The target is a JmjC domain-containing protein from Alphaproteobacteria.

Target sequence: MARNAEAVLAKKTETALAKRDWLLNTRRQLSRLSRQTSGLPAYRTMSARQFLDHHYAAHRPALIREQMADWPALRLWSPDYLKRKVGHAPIQFQGGRDTAEDYERNKQAHVREMPFDDYIDLITREGAANDAYITAYNNALNVAALKPLEEDLGFFEEILTRDVEHPNGMMWIGPAGTFTPLHHDLTNNLLVQIVGRKRIVMVSPDEWPNLYNDRHVFSLIKDITAIDDGLEAANGIGAMAFDLEPGDALFIPIGWWHQVTALDFSVSITYTNFRWRNDFYASYPKG

Starting binder sequence: MTLEEALKNKSTLFAFLDEQMQEFQKQGKDQDEVMDFLQDVMNAAKGNSPLLSVAENFYQSMIH

Modelled complex:
Amino acid sequence: MARNAEAVLAKKTETALAKRDWLLNTRRQLSRLSRQTSGLPAYRTMSARQFLDHHYAAHRPALIREQMADWPALRLWSPDYLKRKVGHAPIQFQGGRDTAEDYERNKQAHVREMPFDDYIDLITREGAANDAYITAYNNALNVAALKPLEEDLGFFEEILTRDVEHPNGMMWIGPAGTFTPLHHDLTNNLLVQIVGRKRIVMVSPDEWPNLYNDRHVFSLIKDITAIDDGLEAANGIGAMAFDLEPGDALFIPIGWWHQVTALDFSVSITYTNFRWRNDFYASYPKG
Amino acid sequence: MTLEEALKNKSTLFAFLDEQMQEFQKQGKDQDEVMDFLQDVMNAAKGNSPLLSVAENFYQSMIH
Repeated sequence: MARNAEAVLAKKTETALAKRDWLLNTRRQLSRLSRQTSGLPAYRTMSARQFLDHHYAAHRPALIREQMADWPALRLWSPDYLKRKVGHAPIQFQGGRDTAEDYERNKQAHVREMPFDDYIDLITREGAANDAYITAYNNALNVAALKPLEEDLGFFEEILTRDVEHPNGMMWIGPAGTFTPLHHDLTNNLLVQIVGRKRIVMVSPDEWPNLYNDRHVFSLIKDITAIDDGLEAANGIGAMAFDLEPGDALFIPIGWWHQVTALDFSVSITYTNFRWRNDFYASYPKG
Repeated sequence: MTLEEALKNKSTLFAFLDEQMQEFQKQGKDQDEVMDFLQDVMNAAKGNSPLLSVAENFYQSMIH
């Protein structure tokens, strides 16, 4: 009796999940009927109302191309400028990433420390791809070291709030060739490109059944462009690919899959301090 | 310092997490365990936006 009851509940759960997958696939097919729902809309600037109504609440990505056009960082930031502003301050970074198979899941084993100016020299030399990568504002060293750069930043007054500890976001500084595997975020995210270019591949959460959320937020498919070349179209996976250039801000909605490749030495900032609720992650299942 | 004590304000939480990340590094802690720990912190900070923002920044750093 108990074993039969467990089998019935397992079957009911399997059926319920299959119906949920059917709904997601149906939504994907519907969204492909219109370019407005299947593409990446691009804007020069956006008001708070436009952003909230058409993107943040609507769960749709957006590219904003000119709202940061007057930021001093877009004109001033270069390897030499960054070294002058930050100097010899110690920073923490991830190193040896190109020699480790599953580095995105073993980041603590790759953490290293050196002076910032030496770090910039390391990542700007030829052949420094994916060997090193800095994350900012996740430890006291990087918060202190990168603070002088904040005076060169503007602010997205229409969509972000200053009522947080670090309103200028999380800064990412790395060489050409760094790669962040296919994943989703537990927050809505604004990715701002300041120096260099990054290639983004994004996939709607309606493809969730096809992307195999493995551990935490990562897909079993680490690079969707590297799976069997015929499988993307044959499996029905709809991906959009584009390059972020200096001055671009990309809204990546919570749950949207994405992967990122630095095409150049890059400085990017991610913001999660939106004016609207962004605290959904507390209930995300572990594992 | 306990997590409960650290949750008193965003400054204490930041200091606590910064120290914990360094301790995890010294231990060579499994990244899955670190991310599970950070999810526990975010759950404990639920309903408190300043605390959630601090914890979320550390979680984001494990992804990218």

All structures and binding effects here are computational predictions, and none has been measured.

Step 1. With M35L+E56P+Q60K+M62N, the binder's predicted association with the target deteriorates sharply. In the parent, here the starting design, M35 rests against target H216 and F218, E56 hydrogen-bonds to target T187 and T272, and Q60 meets target M170 and T187. Binder M62 is peripheral. The variant cannot be placed reliably, so its contacts are unknown. Proline may disrupt the binder's fourth helix, but its effect is not isolated. The parent stays.

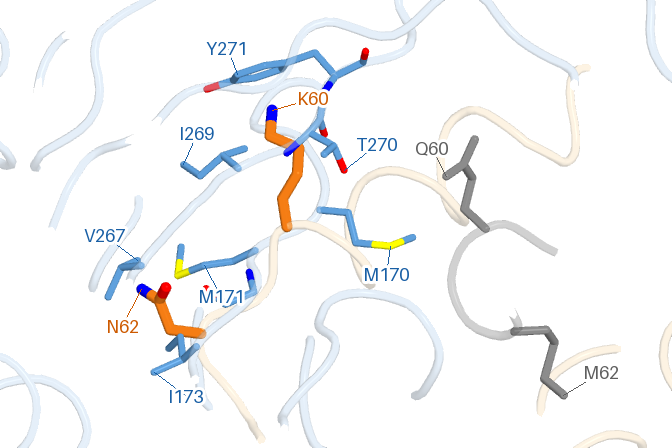
Q60K and M62N near target M170, W172 and T270, with the variant laid onto the parent's pose, old side chains gray, new ones orange and target residues blue. Throughout, dashed lines are the polar contacts of just the one model drawn; only those that persist from model to model count as bonds in the text.

Step 2. K10S+F14S+Y59Q+H64N has no appreciable effect on predicted binding. Binder position 10 trades a salt bridge with target E165 for a hydrogen bond. S14 gives up most of the phenyl ring's contact with target N139, A140 and V143, and Q59 only grazes target L186. At the binder's C-terminus, N64 keeps target W172 but exchanges hydrogen bonds with K107 and H183 for ones with R97 and T180. The new polar contacts may offset the lost packing. The parent stays.

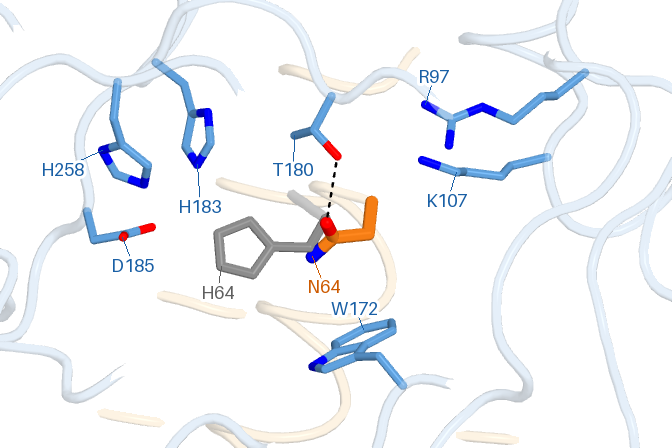
H64N with target R97, K107, W172, T180 and H183.

Step 3. The predicted affinity conferred by F14S+K46Q roughly equals the parent's. Binder S14 has no lasting contact with the target, while Q46 lies against target A282 as the lysine does. The loss of F14 is again tolerated, suggesting that its patch around target A140 contributes little. Neither substitution is kept.

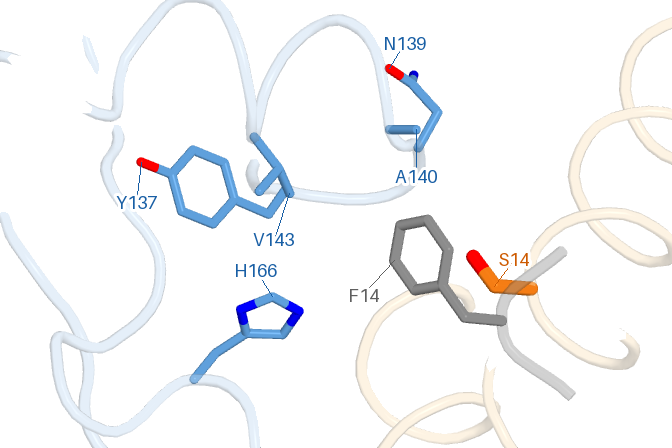
F14S with target N139, A140 and V143.

Step 4. With D36N+Q39I+Y59G, binding is expected to decrease relative to the parent. The parent's D36 and Q39, in its third helix, both touch target K286, and Q39 hydrogen-bonds to the backbone of target Y284. Binder Y59 leans on target L186. No dependable pose emerges for the variant. Losing a charge, losing a hydrogen bond or putting a flexible glycine in a helix could each contribute. The parent stays.

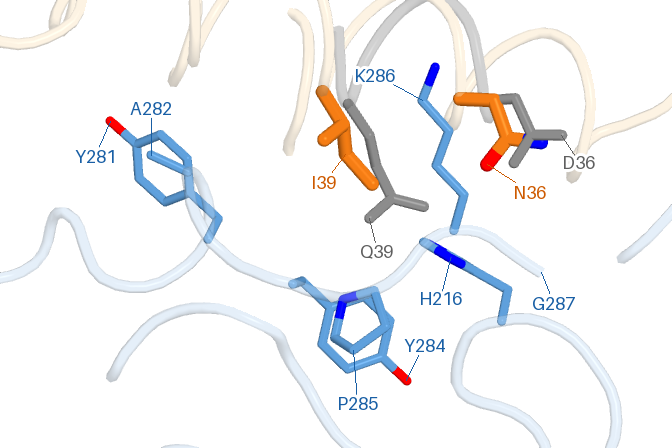
Q39I and D36N with target H216, Y284, P285 and K286.

Step 5. The binder with K29A+L52V approximately matches the parent in predicted binding. Binder loop position 29 only brushes target Q108 in either form. Binder V52 still meets target Y281, but lacks the backbone hydrogen bond to it and the contact with target D279. Those interactions appear dispensable, and the parent stays.

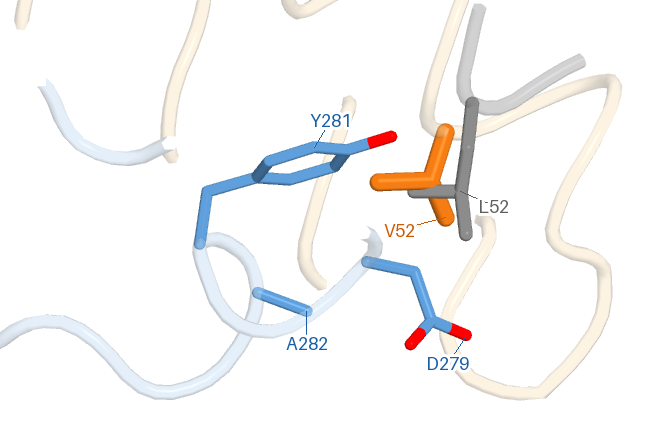
L52V with target D279, Y281 and A282.

Step 6. With D32I+Q39F+E56Y, the modelled association improves greatly. Binder I32 gives up a salt bridge to target R215 and a hydrogen bond to H216, and instead nestles against both residues and F218. Binder D36 takes over those polar interactions. F39 replaces a hydrogen bond to the target backbone with packing along Y284, P285 and K286. Binder Y56 loses the glutamate's hydrogen bonds to target T187 and T272, but lies against L186, T187 and Y281 and hydrogen-bonds to the L186 backbone.

A plausible reading is that these partly nonpolar surfaces suit greasy or aromatic side chains, which cost less to remove from water than carboxylates. The individual shares are unresolved. All three substitutions enter the new parent.

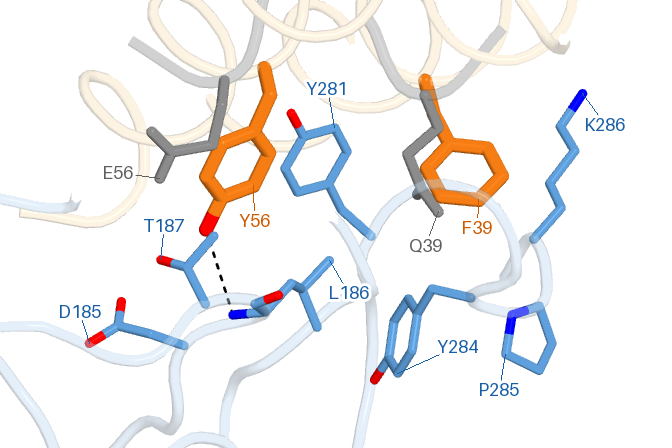
E56Y and Q39F with target L186, T187, Y281, Y284, P285 and K286.

Step 7. M42N+S61R weakens predicted binding. Binder M42 rests on target Y281, which the shorter, polar asparagine scarcely reaches. Binder S61 sits loosely near target M170 and W172, whereas R61 lies against target N139. Binder F14 loses target N138 and N139, and L52 loses target Y281. Poorer coverage of Y281 or crowding by arginine may outweigh a new salt bridge from binder D30 to target R105. The parent stays.

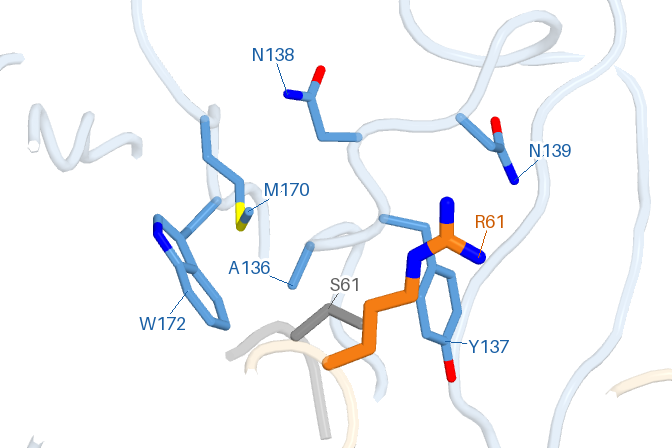
S61R with target N138, N139, M170 and W172.

Step 8. The predicted affinity conferred by Q31W+Y56N+H64W trails the parent's by a wide margin. Both tryptophans find new contacts: binder W31 with target R105, H216 and F218, and binder W64 with target L191 and V260, although the hydrogen bond from position 64 to target D185 disappears. Binder N56 hydrogen-bonds to target T272 but abandons the tyrosine's packing on L186, T187 and Y281. Binder D36 also loses its salt bridge to target R215. The missing ring at 56 is a likely liability, though the bulky tryptophans may also unsettle the fit. The parent stays.

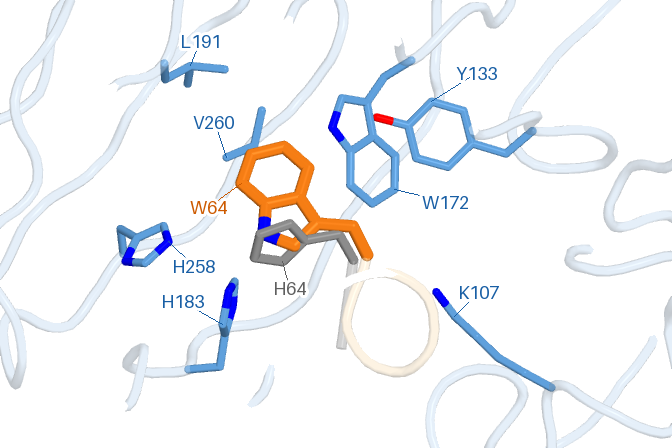
H64W with target K107, W172, H183, L191 and V260.

Step 9. With Q25A+D30T+L52Q+Q60F, binding is expected to increase relative to the parent. Binder Q60 makes only glancing contacts in this parent, whereas F60 settles among target M170, W172, D185, N189 and T270. Methionine and tryptophan are good partners for a phenyl ring, making this the most persuasive explanation, though it is not tested alone. Binder A25 meets target H110, T30 skims the target loop around N106, and Q52 loosens its hold on target Y281 and A282. Binder K29 and Q31 gain backbone hydrogen bonds to target Q108 and N106, respectively. All four substitutions are carried forward.

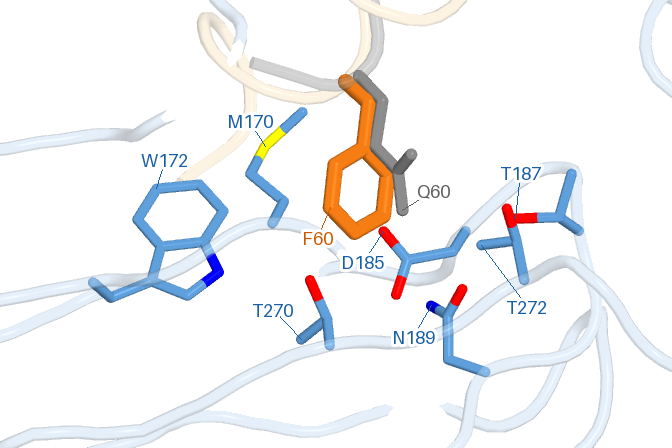
Q60F with target M170, W172, D185, N189 and T270.

Step 10. The binder with T30S+F39Q+I63T is predicted to perform about as well as the parent. Binder position 30 stays peripheral. Restoring Q39 replaces the ring's packing with hydrogen bonds to target H216 and the backbone of P285 and G287, while keeping contact with K286. Binder T63 retains target V217 and F218 but loses H183. Position 39 apparently can work through either packing or hydrogen bonding, which hints that the gain in step 6 owes more to positions 32 and 56. The parent stays.

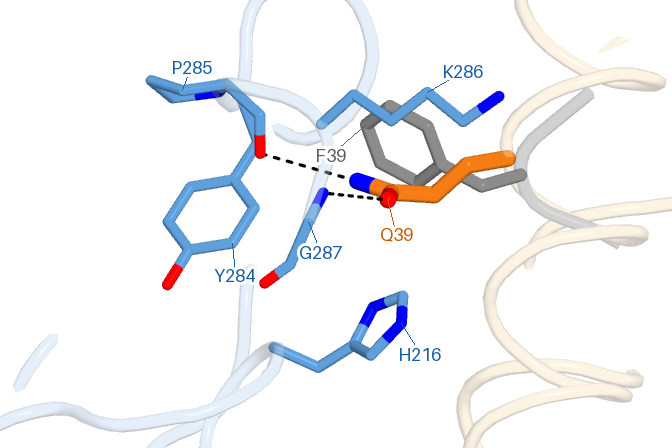
F39Q with target H216, Y284, P285, K286 and G287.

Step 11. With I32K+N57F+Y59E, the computed association deteriorates severely. The parent's I32 sits against target Y103, R215, H216 and F218, its Y59 touches and hydrogen-bonds to target H216, and its N57 hardly reaches target M170. The variant's placement is too uncertain to assign contacts. Lysine near target R215 could be repelled, and the charge at 59 or bulk at 57 could also cost. Since Q59 is tolerated in step 2, ring loss alone is a less convincing cause. The parent stays.

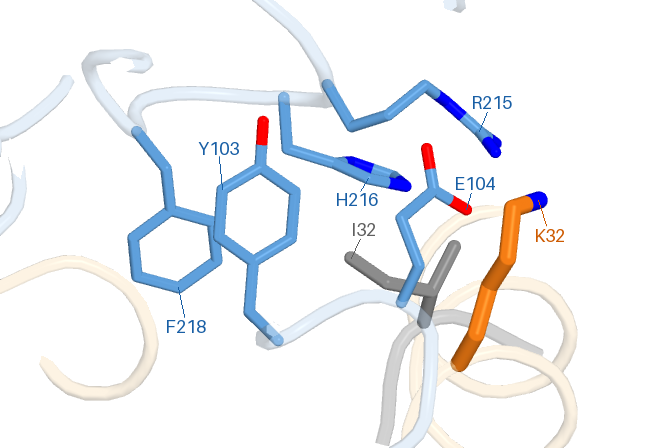
I32K near target Y103, R215, H216 and F218, with the variant laid onto the parent's pose.

Step 12. A25E+V34A leaves predicted binding essentially unchanged. Binder E25 keeps the contact with target H110 and adds hydrogen bonds to it and to the V111 backbone, while binder A34 largely withdraws from target Q108. The two changes may cancel, or these hydrogen bonds may be worth little more than those with water. The parent stays.

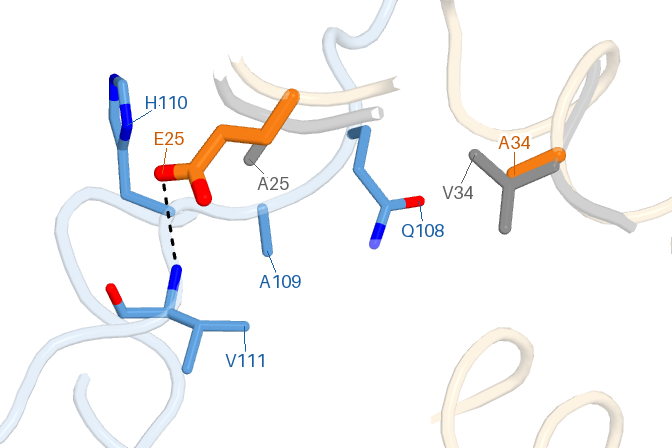
A25E and V34A with target Q108, H110 and V111.

Step 13. The predicted affinity conferred by Q22M+Q31N+Y56F is on a par with the parent's. Binder position 22 shifts from target V111 to Q92, and the shorter N31 loses the hydrogen bonds to target N106. Binder F56 cannot hydrogen-bond to the target L186 backbone, yet preserves the packing against L186, T187 and Y281. Together with steps 6 and 8, this suggests that the ring matters more than its hydroxyl. The parent stays.

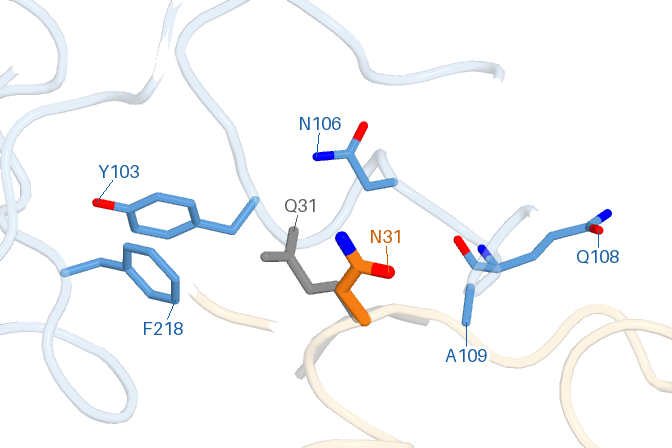
Q31N with target N106, Q108 and F218.

Step 14. With L51V+S53K, binding is expected to rise above the parent's. Binder position 51 makes no persistent target contact in either form. Binder S53 barely reaches target Y281, while K53 lies against it and hydrogen-bonds to target T272. Lysine seems well suited here, with a nonpolar stem for the ring and an amine for the threonine, although an indirect effect of V51 cannot be excluded. Binder Q52 also settles against target Y281, and Q22 gains a hydrogen bond to target Q92. Both substitutions are kept.

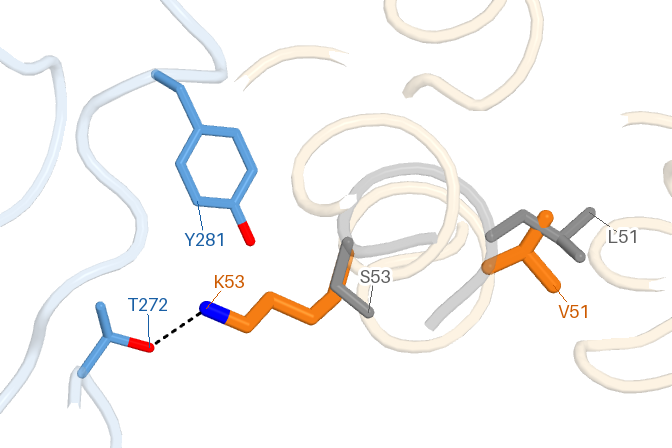
S53K and L51V with target T272 and Y281.

The design from step 14 is the best overall, with a confidently modelled interface and predicted binding far above the start's. It carries Q25A+D30T+D32I+Q39F+L51V+L52Q+S53K+E56Y+Q60F.

Final binder sequence: MTLEEALKNKSTLFAFLDEQMQEFAKQGKTQIEVMDFLFDVMNAAKGNSPVQKVAYNFYFSMIH

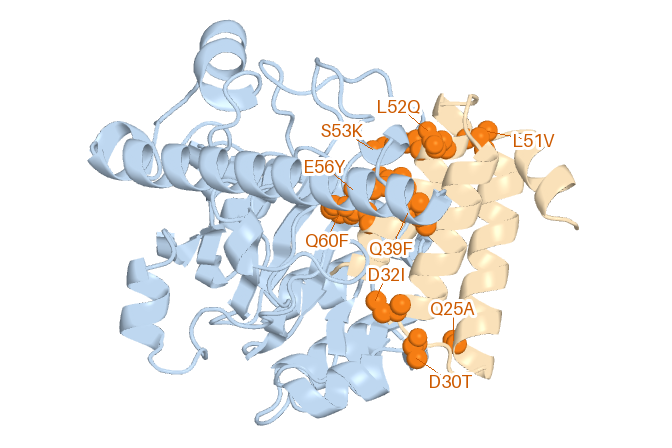
The whole final complex, with the target pale blue, the binder pale orange and side chains that differ from the start as orange spheres.

The predictions favor an interface carried by the binder's third and fourth helices, though each preference is inferred from grouped substitutions. In the fourth, they favor tyrosine or phenylalanine at 56 against target L186, T187 and Y281, phenylalanine at 60 beside target M170 and W172, and lysine at 53 reaching target Y281 and T272. Binder Y59, I63 and H64 complete this face around target H216, F218 and H183, but each tolerates a smaller, neutral polar replacement.

In the third helix, the favored arrangement puts nonpolar I32 and M35 against target H216 and F218, with acidic D36 and D40 paired with target R215 and K286, respectively. Binder position 39 accepts phenylalanine or glutamine, and positions 10, 14, 22, 25, 29 and 30 appear forgiving.

The changes to treat most warily, all from combinations predicted to bind worse, are proline or asparagine at 56, lysine at 32 or 60, glycine or glutamate at 59, asparagine at 36 or 42, and bulky residues at 31, 57, 61 or 64.